# A minibinder on an ankyrin repeat surface

The surface this binder covers lies toward the C-terminal end of an ankyrin repeat domain-containing protein from Enterobacteriaceae. Short target helices present leucine, valine and phenylalanine side chains, bordered by loops rich in asparagine and aspartate. Every structure and binding outcome here comes from prediction, and none has been measured.

The target sequence: MISRENNKNNLFRVKSKNGVLRCLKAGMDINMCNSKGQTALFTCNVPEAIQAMIDADIDIHHLDNDGNNALFYAQNVETVELLVSGDAANLLI

The starting binder, a 92-residue helical minibinder: STPREKTEERIIEIMIQQFGGARESREVLRGYKEGKIDMSEDELVDFQYDNMPEAFKEFLRLEYREKVGKELTKELFKELTREAVREYLKLI

Backbone model:
Amino acid sequence: MISRENNKNNLFRVKSKNGVLRCLKAGMDINMCNSKGQTALFTCNVPEAIQAMIDADIDIHHLDNDGNNALFYAQNVETVELLVSGDAANLLI
Amino acid sequence: STPREKTEERIIEIMIQQFGGARESREVLRGYKEGKIDMSEDELVDFQYDNMPEAFKEFLRLEYREKVGKELTKELFKELTREAVREYLKLI
């Protein structure tokens, strides 16, 4: 049986800014990865949650097991804008 | 000046910091530069254009319109991709 506490505090299931903040308050590592080597930034489709992760210094340059960062998987322009503006433009060579 | 709108705003800031987050795209370019990949320039440009996610392409269309004031047609998009590829190859 999966407890409600586990379901509420899951960075990979956040749907709001407050969801991100609750996970951080619970002591979760903002840069924790799933089995594909992805942080929550890779899978989140909620702009306010994405912004909250960026504001918490999530590693935007993190590469998954395929060598792609989160920008590669963005599914809408607003997500792309958030990722581009949050990136301090370190040259990737 | 506008020559050619600051070379299309330095080819959309070398397609917003190197082509949309796909490490494989940059690895192909490095392999091409090093002679390890047998592609024509046309094939290389097509690969880079096709490997950009659609949301990133749409972001570039909006960015280009905002910064350059023109529509980014597919033909122009591919030409800018070619130019960005050429510039990136000079940098690495």

At the outset, binder helix 4 lies against target L71 and the stretch from Q75 to V84. Helix 1 reaches target N69, V84 and A89, while binder A22 and P53 both meet target F72. Each mutant is built on the best design so far and compared with it.

## Helix 1 and the turn into helix 2

If Q17N and A22L were made together, binding would probably be compromised. Binder residue 17, in helix 1, still rests on target A89 despite its shorter side chain, and the larger leucine at loop position 22 still meets target F72. These unchanged partners do not explain the loss, and neither substitution can be singled out. Both are dropped.

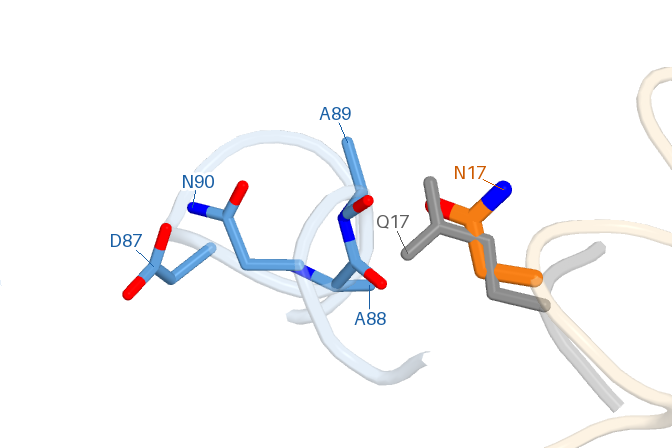
Q17N beside target D87, A88, A89 and N90, with the old side chain gray, the new one orange and the target's residues blue. These views use one predicted model apiece and draw its polar contacts as dashes; the description keeps to bonds found in a majority of the models.

The pairing of Q17Y with R23Q is worth a look, because it is predicted to impair binding. The tyrosine leaves target A89 for V84, and binder I16 loses its own contact with that valine, perhaps displaced by the bulky ring. At the start of helix 2, Q23 stays against target G67 and adds a backbone hydrogen bond to N68. The pair is not kept.

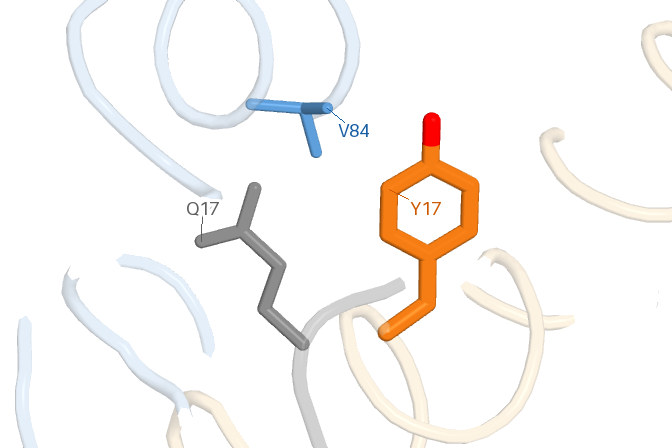
Q17Y near target V84, with the old binder laid onto the new pose.

With R23Q alone, predicted binding holds steady. The glutamine lies against target G67 as arginine does and forms a backbone-to-backbone hydrogen bond with it, while binder I92 picks up target I93. This suggests that the tyrosine is the costly half of the previous pair. The starting design remains the best so far.

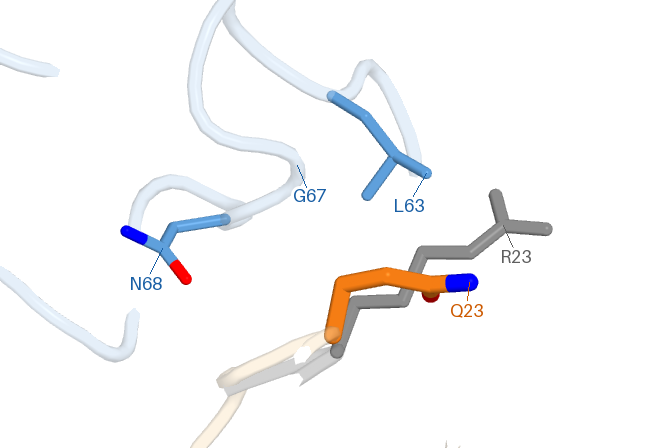
R23Q beside target L63, G67 and N68.

## The entrance to helix 4

Given P53D and A55V, the mutant is expected to surpass the best design so far by a wide margin. In the loop before helix 4, the aspartate gives up proline's contact with target F72 and only grazes A74. The valine meets target Q75 and N76 as alanine does, but offers more nonpolar surface.

Helix 1 also changes partners. Binder R10 hydrogen bonds to the backbone of target V84, I14 settles against that valine, and Q18 hydrogen bonds to target N69, while the I16 contact with V84 and the Q17 contact with A89 disappear. This mutant cannot apportion the credit, and both substitutions are carried forward.

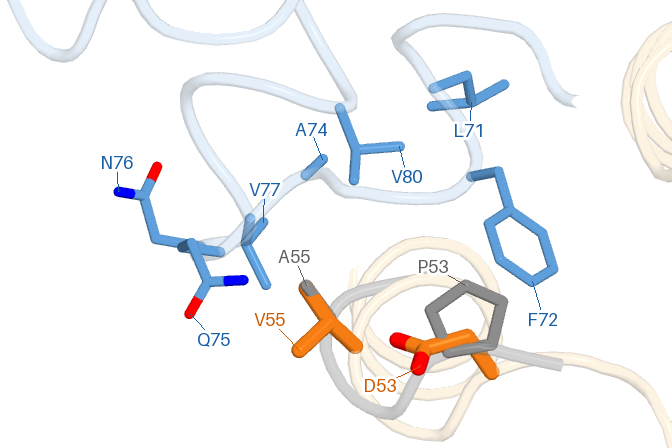
P53D and A55V with target L71, F72, A74, Q75, N76, V77 and V80.

If V55A were made, restoring the alanine while keeping D53, binding would probably be severely compromised. Where valine sits against target Q75 and N76, the alanine mutant yields no reliable bound arrangement at all. The two extra methyl groups appear to help seat helix 4, and D53 cannot sustain the gain alone. Valine stays.

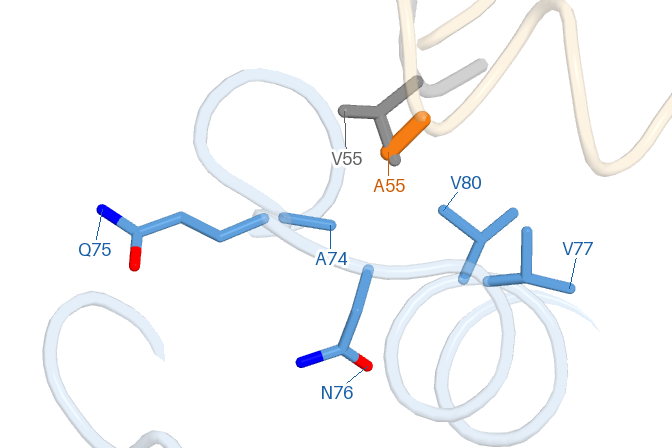
V55A with target A74, Q75, N76, V77 and V80.

## Across helices 1, 4 and 5

E13K is worth a look, because this charge reversal in helix 1 is not predicted to move binding. The glutamate has no consistent target partner, and the lysine only brushes target A88 and L91, while binder I16 gains a contact with L91. Neither target residue is charged, which may explain the indifference. E13 is retained.

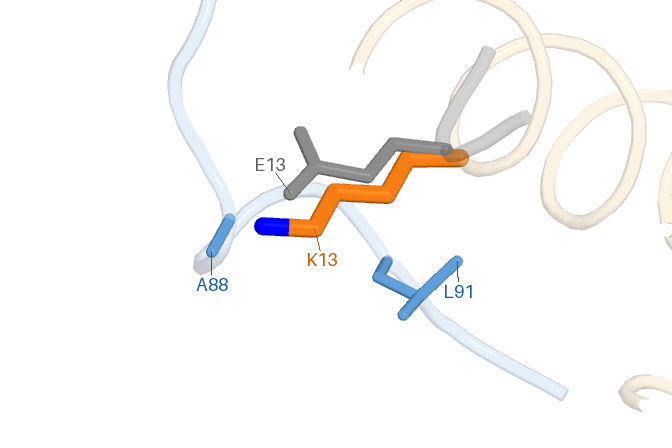
E13K near target A88 and L91.

With V55M, predicted binding weakens sharply. Methionine touches the same target residues as valine, Q75 and N76, so the contacts alone do not account for the drop. Shape is a plausible reason: valine branches right beside the backbone and presents compact bulk, whereas methionine is long and flexible. The design keeps V55.

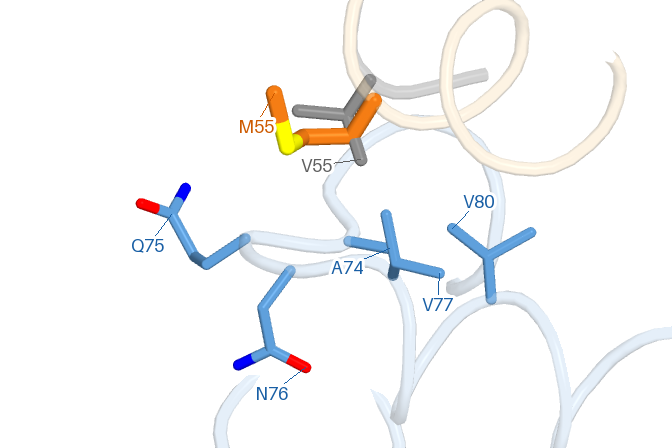
V55M with target A74, Q75, N76, V77 and V80.

Given Q18S, the mutant is expected to roughly equal the best design so far. The short serine in helix 1 loses glutamine's hydrogen bond to target N69 and hardly reaches L71, while binder F56 gains a contact with target V80. The hydrogen bond seems dispensable, though the new packing may offset its loss. Q18 stays.

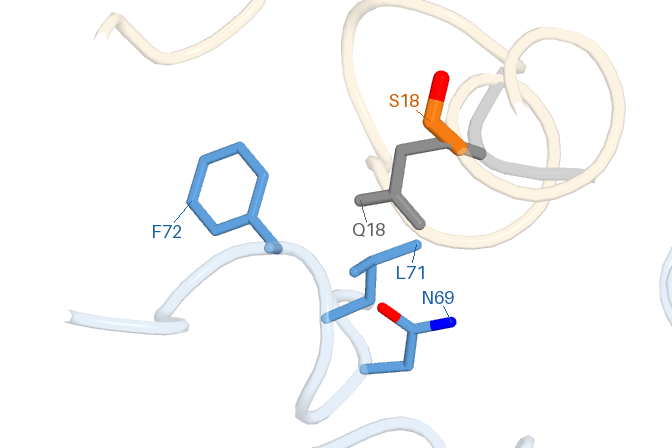
Q18S beside target N69, L71 and F72.

If Y88P were made, binding would probably be badly compromised. Binder Y88, in helix 5, rests on target I93, and the proline mutant has no dependable placement on the target. Proline lacks the backbone NH that a helix needs for hydrogen bonding, so damage to the binder's fold may matter more than the missing ring. The substitution is rejected.

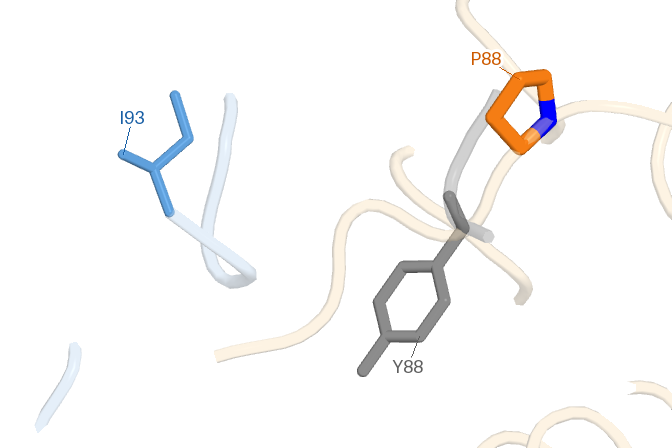
Y88P with target I93.

R10L with Q17K is worth a look, because altering these two helix 1 positions is predicted to leave binding about where it is. Leucine cannot make arginine's hydrogen bond to the backbone of target V84 and finds no lasting partner. Q17, which in this design lies against target D87 and L91, becomes a lysine that only skims D87 and N90. The original contacts look expendable in this setting, but with no gain, neither substitution is adopted.

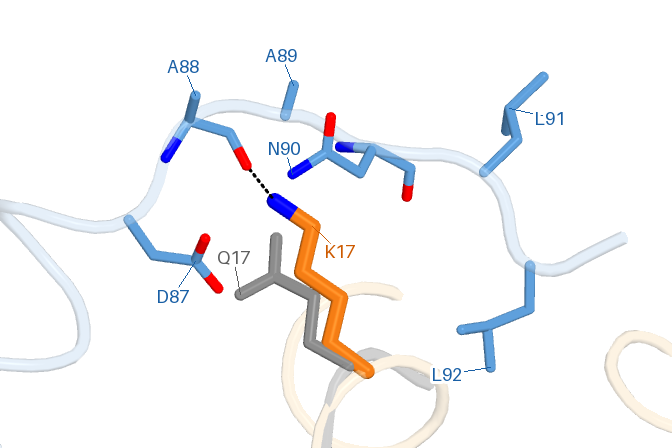
Q17K with target D87, A88, A89, N90, L91 and L92.

## Helix 4 and its leading loop

With E58R, predicted binding holds steady. Both side chains lie against target V77 from helix 4, probably through their nonpolar stems, which would make the charge at the tip unimportant. Elsewhere, binder Q17 gains packing on target L71 and a hydrogen bond to the L83 backbone, while Q18 loses its bond to N69. E58 is kept.

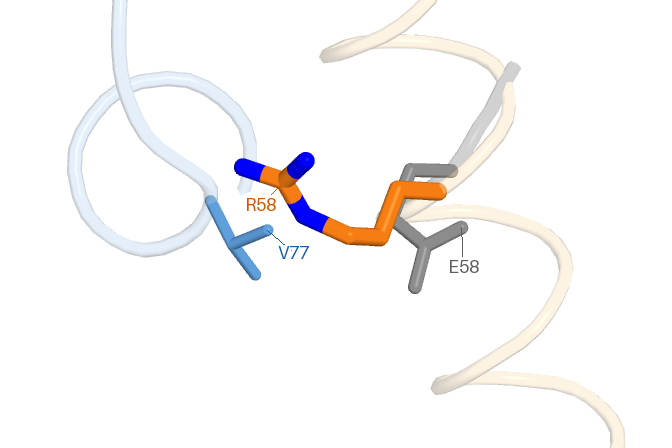
E58R against target V77.

Given D53P, the mutant is expected to surpass the best design so far. Aspartate scarcely contacts target A74, whereas the restored proline lays its nonpolar ring against F72 and may also stiffen the loop. Binder Q17 again engages target L71 and the L83 backbone, and Q18 releases N69. The same rearrangement brings no gain with E58R, so proline's own contribution is the likelier cause.

P53 is carried forward. The design now differs from the start only by A55V, which identifies valine as the source of the earlier gain.

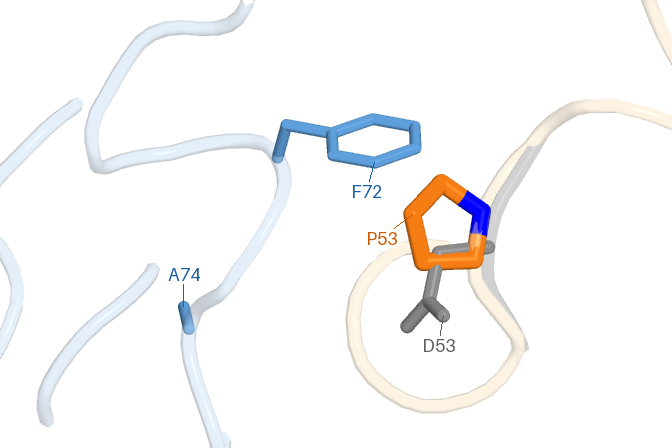
D53P beside target F72 and A74.

If V55I were made, binding would probably be untouched. In this design valine contacts target Q75, N76 and V77, and isoleucine does the same. Both branch at the beta carbon, unlike alanine and methionine, which supports the idea that this site favors bulk close to the backbone. The extra carbon offers no clear advantage, so valine remains.

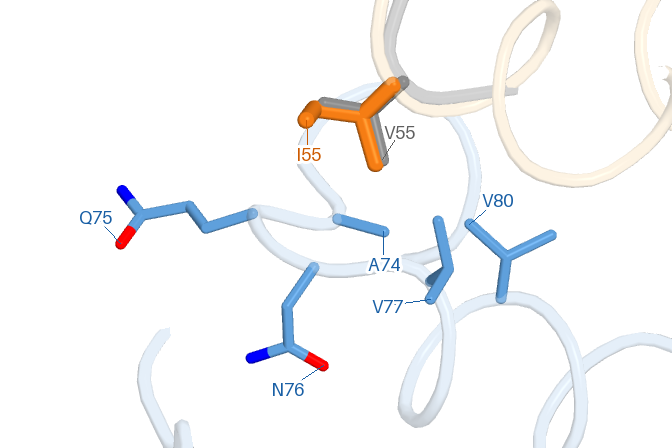
V55I with target A74, Q75, N76, V77 and V80.

L62F is worth a look, because a larger ring farther along helix 4 is predicted to make little difference to binding. Leucine touches target V77, but phenylalanine makes no sustained contact, and binder E63 comes close to the like-charged target E81. Both changes sound unfavorable, so their small effect suggests that this end of the helix is peripheral. L62 stays.

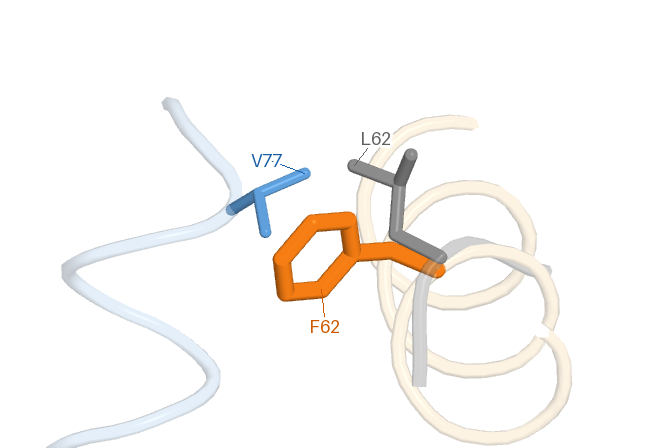
L62F near target V77.

## The target's helical face and neighboring loops

With Q17F and F59L together, predicted binding weakens greatly. In helix 1, F17 keeps target L71 and V84 and reaches I60 and H61, but cannot make glutamine's hydrogen bond to the L83 backbone. In helix 4, F59 spans target V77, V80, E81 and V84, whereas the smaller leucine keeps only V77 and turns toward Q75 and N76. Binder V55 also loses Q75. Uncovering the helical face is a plausible cost, but either substitution could be responsible, and both are discarded.

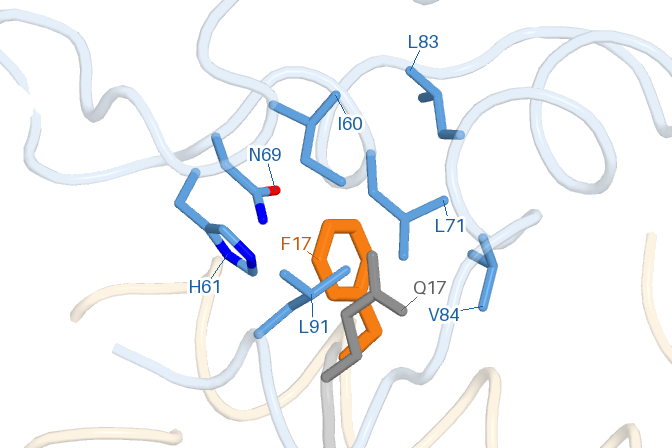
Q17F among target I60, H61, N69, L71, L83, V84 and L91.

Given R23E, the mutant is expected to fall far short of the best design so far. Here R23 hydrogen bonds to the backbone of target D66 and has backbone hydrogen bonds with G67 and N68. Glutamate keeps the G67 contacts and touches L63, but loses the bonds to D66 and N68. Binder R10 and I14 also let go of target V84, which I16 takes up, and Q17 loses its bond to L83.

Since neutral glutamine is tolerated in the starting design, the likely trouble is a negative charge beside an acidic loop and its backbone carbonyls. R23 is retained.

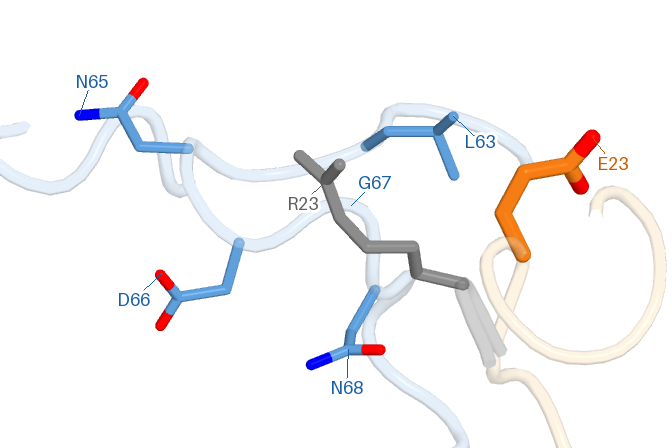
R23E beside target L63, N65, D66, G67 and N68.

If Q18L and V55I were made together, binding would probably be heavily compromised. I55 keeps target Q75, N76 and V77, but L18 leaves L71 and only brushes L92 as the binder shifts on the target. Binder R10 and I14 lose target V84 and Q17 loses L71, although I16 gains V84 and F56 gains V80. Because V55I alone is neutral, suspicion falls on Q18L or the combination. Serine is tolerated at 18 in an earlier design, so leucine's nonpolar bulk may be what unsettles helix 1. Neither substitution is kept.

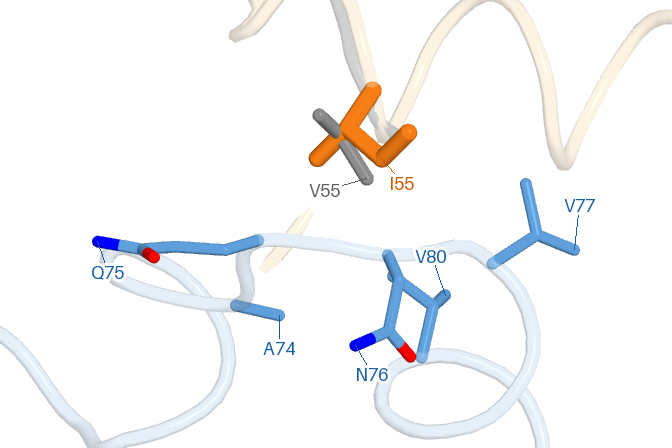
V55I with target A74, Q75, N76, V77 and V80.

## The whole interface

The best design overall is the starting binder with A55V alone, and it is predicted to bind far better than the start.

Its sequence: STPREKTEERIIEIMIQQFGGARESREVLRGYKEGKIDMSEDELVDFQYDNMPEVFKEFLRLEYREKVGKELTKELFKELTREAVREYLKLI

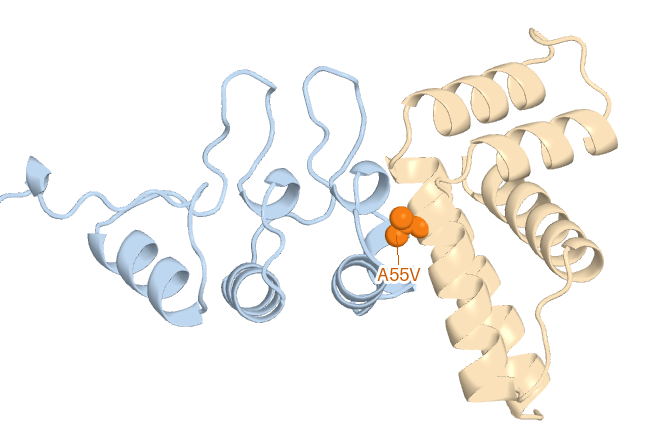
The whole final complex, with the target pale blue, the binder pale orange and the side chain that differs from the start as orange spheres.

The predictions favor, above all, a beta-branched nonpolar residue at binder position 55 against target Q75, N76 and V77. Valine and isoleucine both serve, while alanine and methionine fare much worse. Proline at 53, against target F72, is preferred to aspartate. Binder F56 covers target L71 and F59 covers the helical face from V77 to V84, so these aromatics are sensible to keep, though neither is tested alone.

Along the target's loops, the models favor arginine at binder 23 near D66 and G67, with glutamine tolerated in the starting design. Polar residues are the safer choice at 17 and 18, where the mutants carrying aromatics or leucine all lose ground, always alongside a second substitution. Binder positions 10, 13, 58 and 62 accept the changes tried without predicted benefit. The clearest things to avoid are a negative charge at 23, proline at 88 in helix 5, and a side chain at 55 that is either too small or long and unbranched.